Engineer: How does a helical minibinder grip exposed strands where nonpolar side chains lie among charged ones? The target is a TonB C-terminal domain-containing protein from Opitutus sp. ER46.

Target: MQFVAQFGRKQNVPDEVELGRRRAELKRERGDAPATVVYRTEPTYPIDLRRVGGAGEATVNVSVDASGRPTAVRCVAASHPLMARAAEAAVLEWRFAPALRAGVPVASELVVPLMFSDPEAIVGR

Starting binder: SSELIRALKAILEAMPLVMPDNAENAVKAVRMARDIAELAANGDKAKAKEQAEKLREFVKKNFPDIEPEFIDEKIDEAIEYIDQ

Computed backbone of the complex, before any changes:
């Protein structure tokens, strides 16, 4: 962790960023929390794309139930349809801590980004 | 490089708490990360670093729940790896 400032500087009154942060702190004190990823896997780089290679991306909307299990996945954007399929398959294997409302686990939706990298970068494993 | 990809992924993986109403910003962030990786692979170091600075500011603005020091750390690492 980089320490970028030796002293805190107070030059301005609280702004919208500071007020937003304070509201988030109060939510946590009430036992509200968003869902979080607790176990993730890398998507499999699609074999039919390996000759071209290169970086790719996908963004997946995932429904997470109150037990932290993914119940629905839908890719909303991807570099290639095959990457969309690989991303959805990977996210179905992920595990989540569920969202909390007043300390109670509840179902929620998350948007998770995934980045694909050329498997040639891991040659020799 | 695999180090650059890992730094970019760390930023992206810090975003899994993004609500569906912020999905457009999540898509933009991952596309910016992909663009950095592609520019670096093509040897366009100056453009890759410029795009990395844009990603820094974009993520800080649109994902305020991520610690800004973490964003700075990973972007600084990415810029360093671009120069390698």
């Amino acid at each position: 962790m980089q320490f970028v400032a030796q002293f805190g500087r107070k030059q301005n009154v609280p702004d919208e960023v500071e007020l937003g942060r304070r509201r988030a702190e109060l939510k946590r004190e009430r036992g509200d929390a968003p869902a979080t990823v607790v176990y993730r896997t890398e998507p499999t780089y699609p074999i039919d794309l390996r000759r071209v290679g290169g970086a790719g991306e996908a963004t997946v909307n995932v429904s997470v139930d109150a037990s932290g299990r993914p119940t629905a996945v839908r890719c909303v954007a991807a570099s290639h349809p095959l990457m969309a399929r690989a991303a959805e398959a990977a996210v179905l294997e992920w595990r989540f801590a569920p969202a909390l409302r007043a300390g109670v686990p509840v179902a929620s939706e998350l948007v998770v980004p995934l980045m694909f990298s050329d498997p040639e970068a891991i040659v020799g494993r | 490089s695999s180090e650059l990809i890992r730094a970019l992924k760390a930023i992206l993986e810090a975003m899994p708490l993004v609500m569906p109403d912020n999905a457009e910003n999540a898509v933009k962030a991952v596309r910016m990360a992909r663009d950095i990786a592609e520019l670096a692979a093509n040897g366009d170091k100056a453009k890759a670093k410029e795009q990395a600075e844009k990603l820094r500011e974009f993520v800080k603005k649109n994902f305020p729940d991520i610690e800004p020091e973490f964003i700075d750390e990973k972007i600084d690492e990415a810029i360093e790896y671009i120069d390698q």

Analyst: It has to cover the nonpolar surface while giving nearby polar groups partners. All structures and outcomes here are predictions from modeled complexes, not measurements. Initially, the binder's first helix lies over the target's Pro113 and Met115 and forms salt bridges to Arg40 and Glu42. Its second helix crosses the target's Ala55 to Thr59.

Engineer: Binder loop residue Val18 grazes the target's Glu109, and Arg31, in the second helix, forms a salt bridge to the target's Glu57. Do V18W and R31V damage the interface?

Analyst: Yes, predicted binding suffers badly, and no reliable pose emerges. Added bulk and a lost charge pair are both plausible causes.

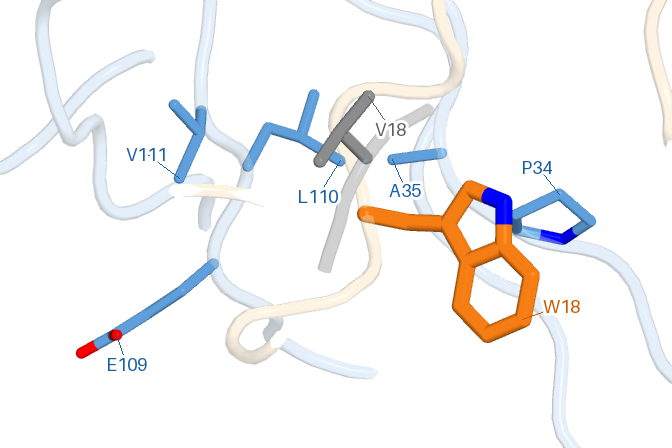
V18W overlaid on the earlier pose near target Glu109 and Val111, with the old side chain gray, the new orange and target residues blue. The close-ups each come from a single predicted structure, whose polar contacts are dashed; only those that persist from model to model count as bonds in the text.

Engineer: Does V18L alone, at that same light contact, hold the target more tightly?

Analyst: Seemingly not; its modeled grip loosens and its placement becomes uncertain. The loop may have little room for anything larger than valine.

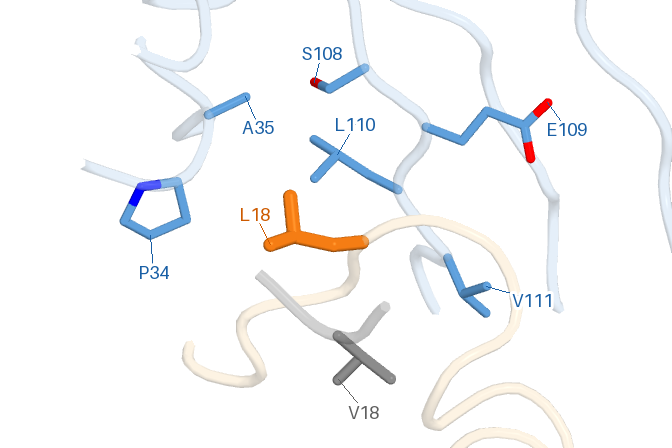
V18L overlaid on the earlier pose near target Pro34 and Glu109.

Engineer: The second helix's Arg34 lies against target Ala55, Gly56 and Glu57, while the binder's Asp76 makes no steady contact. Does R34N with D76Q lose or gain affinity?

Analyst: It loses predicted affinity and has no dependable pose. Asparagine may be too short to span that stretch, though D76Q could contribute.

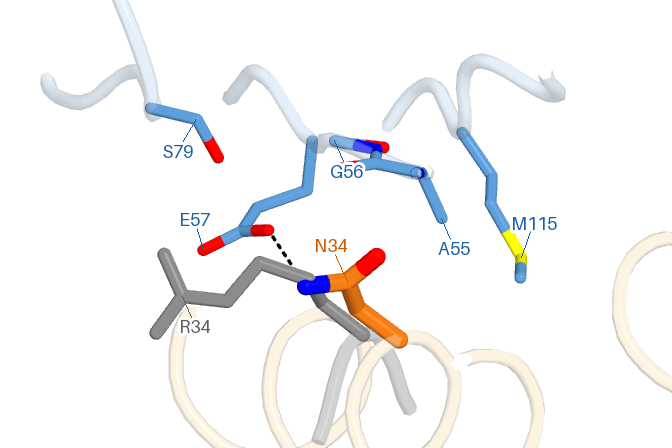
R34N beside target Ala55, Gly56 and Glu57.

Engineer: Glu13, in the first helix, pairs with target Arg40 but sits near the like-charged Glu42. Arg31 pairs with target Glu57. Where does E13T with R31K land?

Analyst: Below the incumbent, in the predictions. Thr13 still touches Arg40 and Lys31 only brushes Glu57. Losing both salt bridges probably outweighs any relief from repulsion.

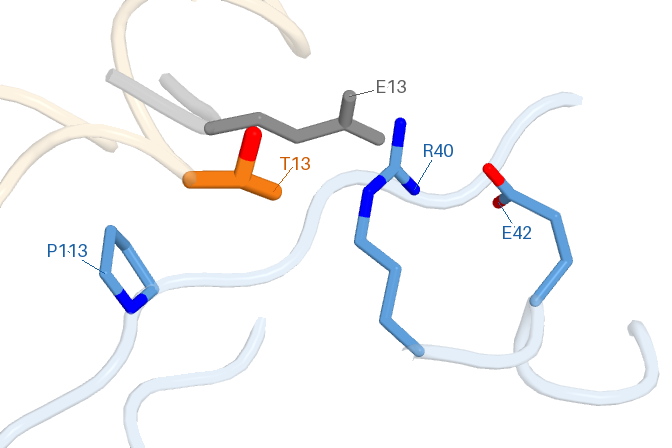
E13T near target Arg40 and Glu42.

Engineer: The second helix's Ala26 lightly touches target Thr59 and Val111, and the binder's Glu73 has no steady partner. Do A26G and E73Q harm the interface?

Analyst: Yes, binding likely suffers. Neither new residue holds a contact, and binder Val27 loses target Ala77. Glycine may loosen the helix, but its effect is not isolated.

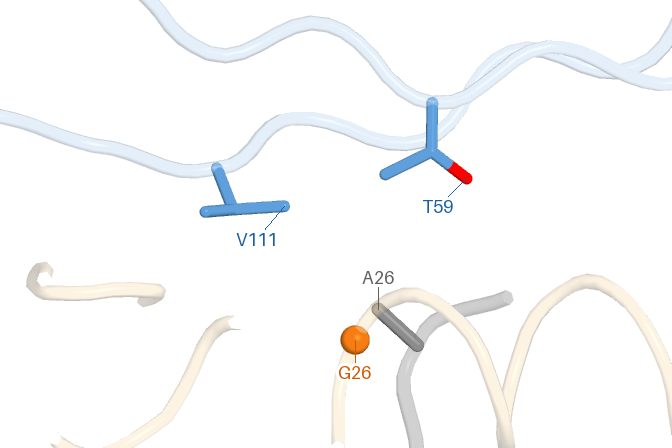
A26G near target Thr59 and Val111.

Engineer: Leu8, in the first helix, rests on target Met115, which Ala33 in the second just reaches. Does L8Y with A33V grip more tightly?

Analyst: Seemingly not; the predicted grip is far weaker, with no trustworthy pose. Two larger side chains may crowd the methionine.

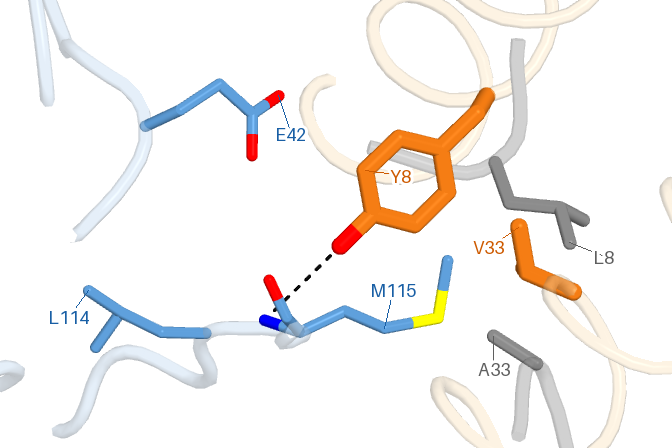
L8Y and A33V around target Met115.

Engineer: Does A33Y alone, beside that same methionine, lose or gain affinity?

Analyst: It loses a great deal of predicted affinity, and the model cannot settle on a complex. An aromatic ring probably does not fit where a methyl group sits.

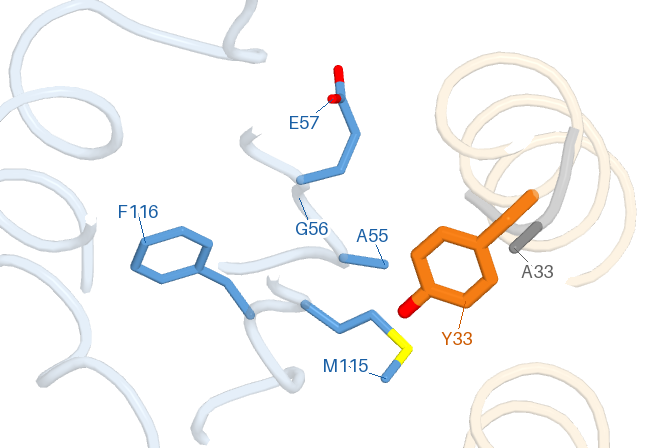
A33Y near target Glu57 and Met115.

Engineer: The first helix's Leu12 covers target Pro113 and Met115, and the second helix's Val27 covers Thr59 and Ala77. Where does L12Y with V27G land?

Analyst: Far below the incumbent by prediction, without a credible pose. Tyrosine may overfill one contact while glycine empties the other.

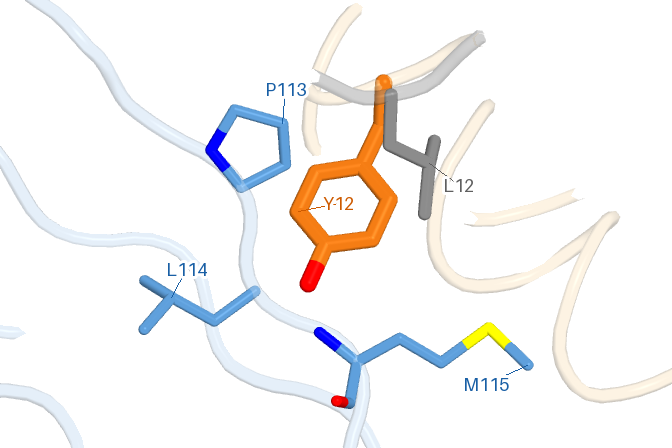
L12Y overlaid on the earlier pose at target Pro113 and Met115.

Engineer: Does L12E alone damage that contact with Pro113 and Met115?

Analyst: Yes, binding likely suffers severely, and again the pose is unresolved. Burying a carboxylate against nonpolar side chains would strip away its water with nothing in return.

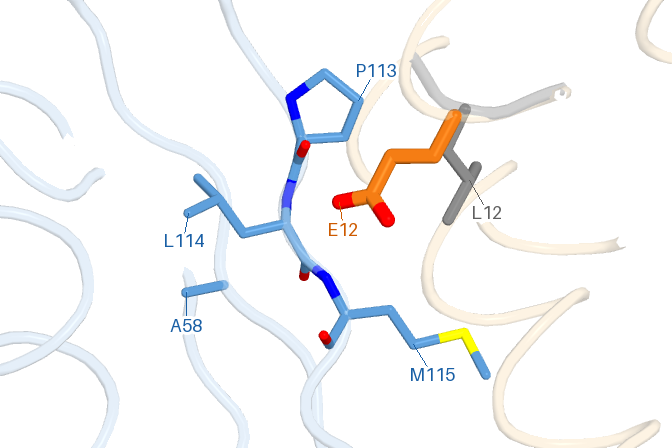
L12E overlaid on the earlier pose at target Pro113 and Met115.

Engineer: In the second helix, Ala23 touches target Val111 and Glu38 skims target Ala55. Does A23P with E38R hold on more tightly?

Analyst: Seemingly yes, by a large predicted margin, and it becomes the incumbent. Pro23 keeps the Val111 contact, while Arg38 lies against Ala55 and hydrogen bonds to its backbone. Arginine can donate to a carbonyl where glutamate cannot, and proline may steady the start of the helix. Either could matter.

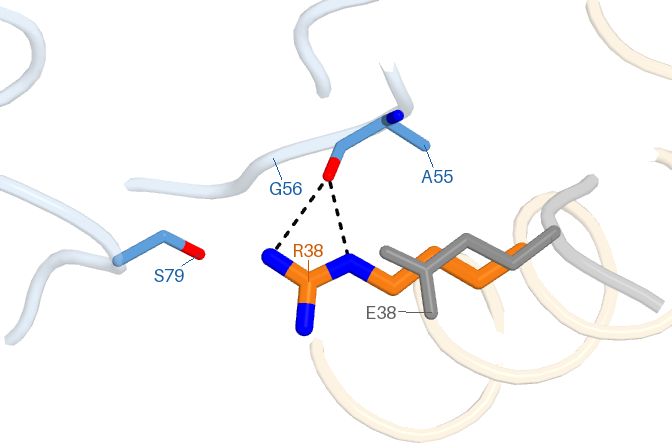
E38R near target Ala55, Gly56 and Ser79.

Engineer: Leu17, ending the first helix, makes a backbone hydrogen bond with target Val111 and touches Val112 and Pro113. Does L17N lose or gain affinity?

Analyst: It gains predicted affinity and is carried forward. Asn17 simply rests against Val111, without the other interactions, so the contacts do not explain the gain.

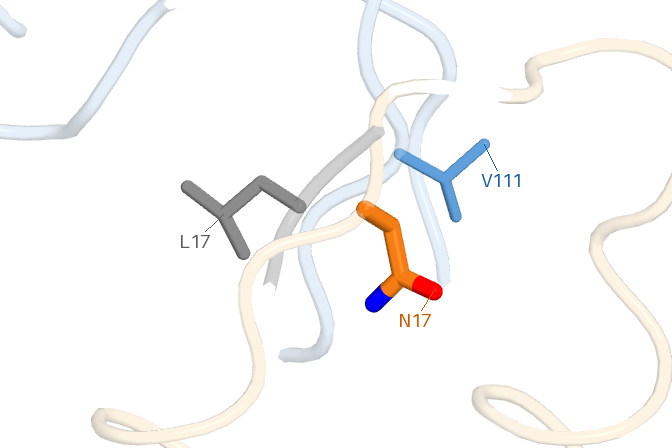
L17N at target Val111, with the old binder overlaid on the new pose.

Engineer: In a binder loop, Pro64 grazes target Arg23 and Glu67 has no steady contact. Where does P64F with E67D land?

Analyst: On par in the predictions, so the incumbent stays. Phe64 meets target Val17 and Gly20, while Asp67 finds no partner. Packing outside the main site seems to add little.

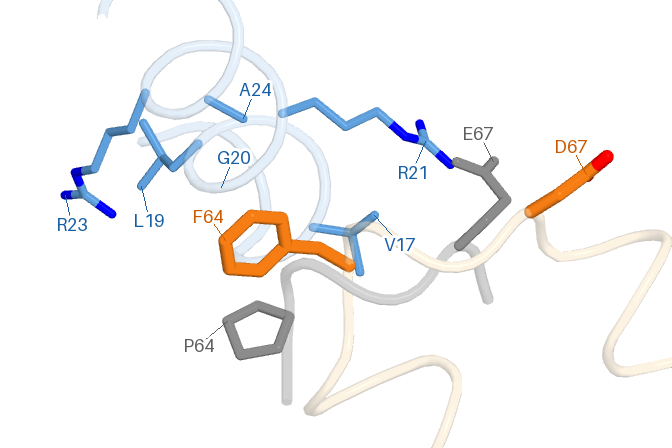
P64F and E67D near target Val17, Gly20 and Arg23.

Engineer: Asn17 touches target Val111. Arg34, still along target Ala55 to Glu57, now has a salt bridge to Glu57 and a hydrogen bond to Ser79. Do N17P and R34M hurt the interface?

Analyst: Yes, predicted binding drops sharply, leaving no convincing pose. Methionine cannot supply arginine's polar bonds, and proline may distort the helix end.

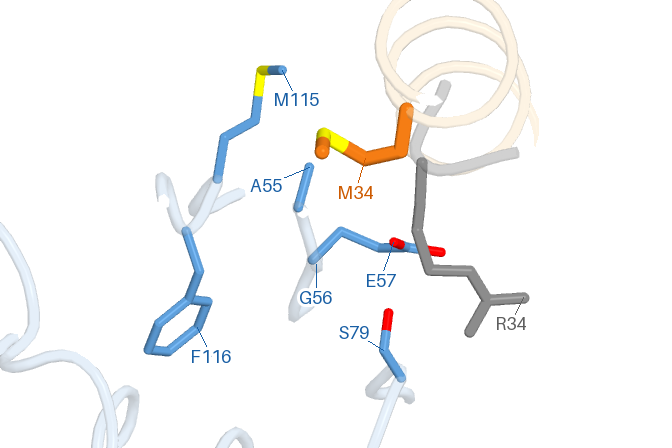
R34M near target Glu57 and Ser79.

Engineer: Glu73, in the binder's fourth helix, has no lasting target contact. Does E73L tighten the grip?

Analyst: Seemingly not; the modeled grip stays similar, and the replacement is not kept. Leu73 is no more engaged, so this position probably matters little.

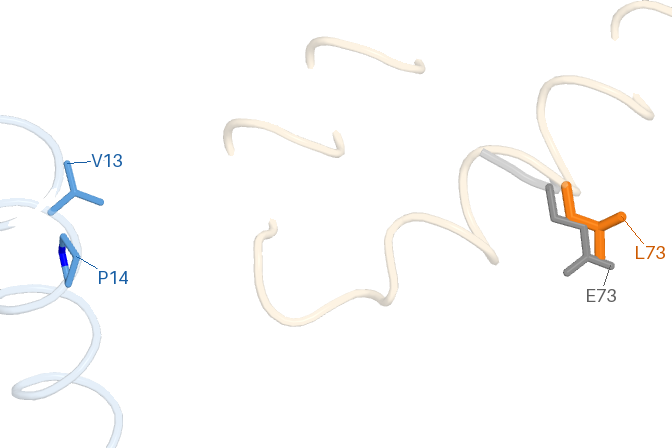
E73L with target Val13 and Pro14.

Engineer: The second helix's Ala37 just reaches target Ala55, while the fourth helix's Phe70 makes no steady contact. Does A37V with F70I lose or gain affinity?

Analyst: Neither gain nor loss is predicted, and the incumbent stands. Val37 nestles against Ala55 and Met115, and Ile70 stays out of contact. A slightly larger side chain apparently fits at 37, with no evident benefit.

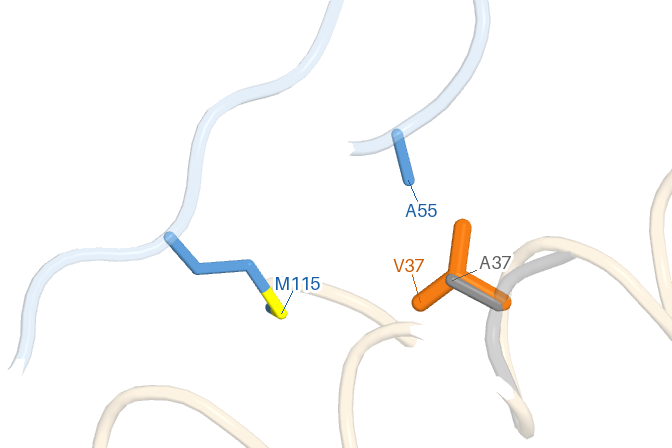
A37V at target Ala55 and Met115, with the old binder overlaid on the new pose.

Engineer: Where does N17Q with R34K land, changing the residue on target Val111 and the one bonded to Glu57 and Ser79?

Analyst: Far below the incumbent, as modeled. Gln17 only skims target Leu110 to Val112, and binder Ile5 loses Met115. Lys34 keeps the packing but neither polar bond, which suggests that positive charge alone cannot stand in for arginine's broad guanidinium group. N17Q may share the blame.

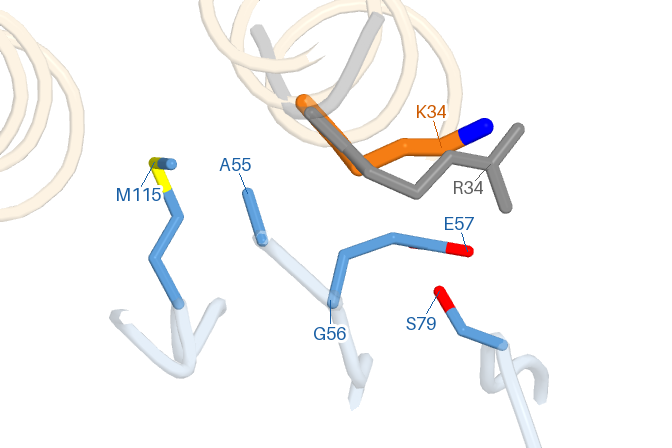
R34K near target Glu57 and Ser79.

Engineer: Binder loop residue Pro20 sits against target Glu109. Does P20A damage the interface when paired with R34M, at the Glu57 and Ser79 contact?

Analyst: Yes, binding likely suffers greatly, and the pose is undetermined. Every variant lacking Arg34 so far fares worse, which implicates its loss, though each carries another replacement. Here alanine may also slacken the loop.

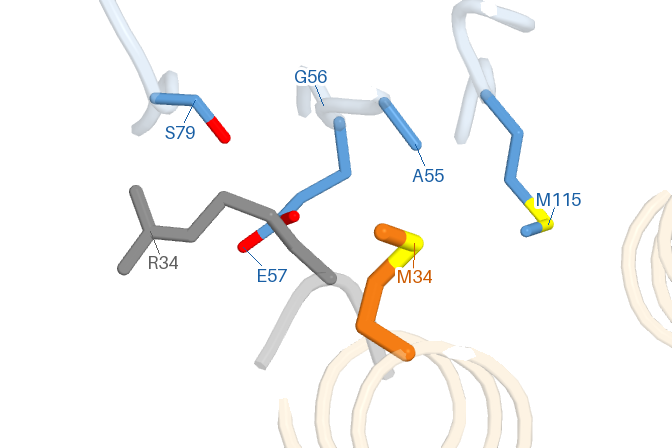
R34M near target Ala55, Glu57 and Ser79.

Engineer: Asn17 rests on target Val111, and Arg38 bonds to the target's Ala55 backbone. Does N17L with R38V hold more tightly?

Analyst: Seemingly not; the predicted grip loosens greatly and the pose shifts. Leu17 regains its backbone bond to Val111, but Val38 hardly reaches Ala55. Binder Pro20 loses Glu109, and Arg34 loses its salt bridge. The drop exceeds the earlier gain from L17N, suggesting that Arg38 helps anchor the second helix.

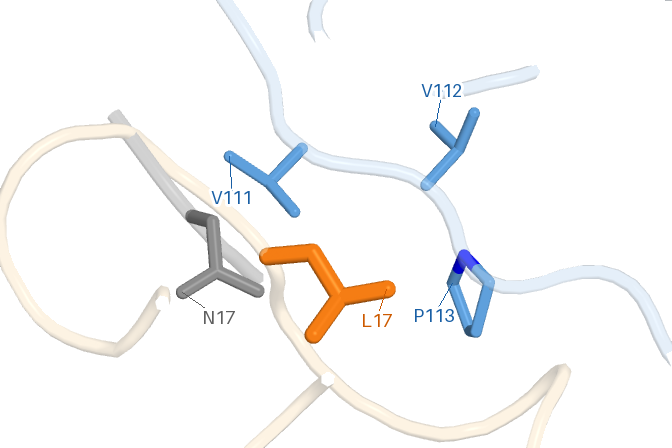
N17L near target Val111, Val112 and Pro113.

Engineer: The first helix's Pro16 has no steady contact, and the second helix's Val30 touches target Glu57, Pro113 and Met115. Does P16Q with V30A lose or gain affinity?

Analyst: It gains predicted affinity and becomes the incumbent. Gln16 hydrogen bonds to target Arg40 and the Pro113 backbone, and lies against Trp94 and Val112. Ala30 retains only Glu57. Binder Leu12 and Ala26 pick up packing on Pro113, and Asn17 bonds to the target's Val37 backbone, while Val18 and Pro20 lose target Pro34 and Glu109, respectively. Glutamine's amide may satisfy polar groups as the smaller alanine lets the helices resettle, but their contributions cannot be separated.

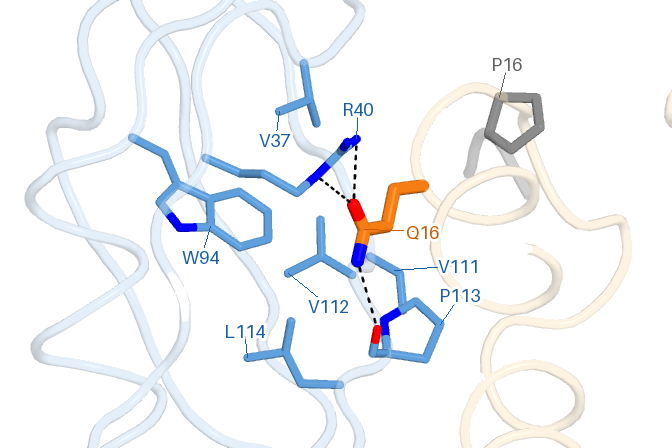
P16Q among target Arg40, Trp94, Val112 and Pro113.

Engineer: Which design is best overall?

Analyst: That last variant, carrying P16Q, L17N, A23P, V30A and E38R. It is predicted to bind far better than the starting design, with a confidently modeled interface.

Final binder: SSELIRALKAILEAMQNVMPDNPENAVKAARMARDIARLAANGDKAKAKEQAEKLREFVKKNFPDIEPEFIDEKIDEAIEYIDQ

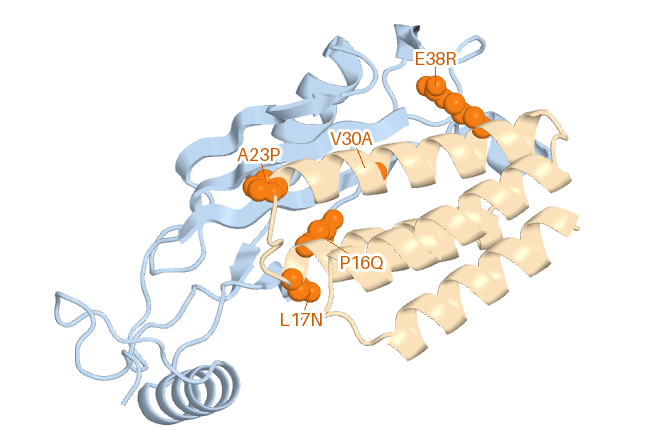
The final complex, with the target pale blue, the binder pale orange and side chains that differ from the start as orange spheres.

Engineer: What does this target want from a binder?

Analyst: The predictions favor aliphatic side chains, the binder's Ile5, Leu8 and Leu12, over target Met115, with Leu12, Met15 and Ala26 covering Pro113 and Val27 covering Thr59 and Ala77. Around that patch they favor complementary charges: binder Lys9 to target Glu42, Glu13 to Arg40, and Arg31 and Arg34 to Glu57. Exposed target backbone finds partners in the binder's Gln16, Asn17 and Arg38, although only Asn17's benefit is seen alone.

They disfavor a carboxylate at binder position 12, an aromatic ring at 33 and extra bulk at 18. Less certainly, since those replacements come in pairs, they disfavor glycine in the second helix and giving up Arg34 or Arg38. Extra contacts from positions 37 and 64 bring no predicted gain in the variants tried.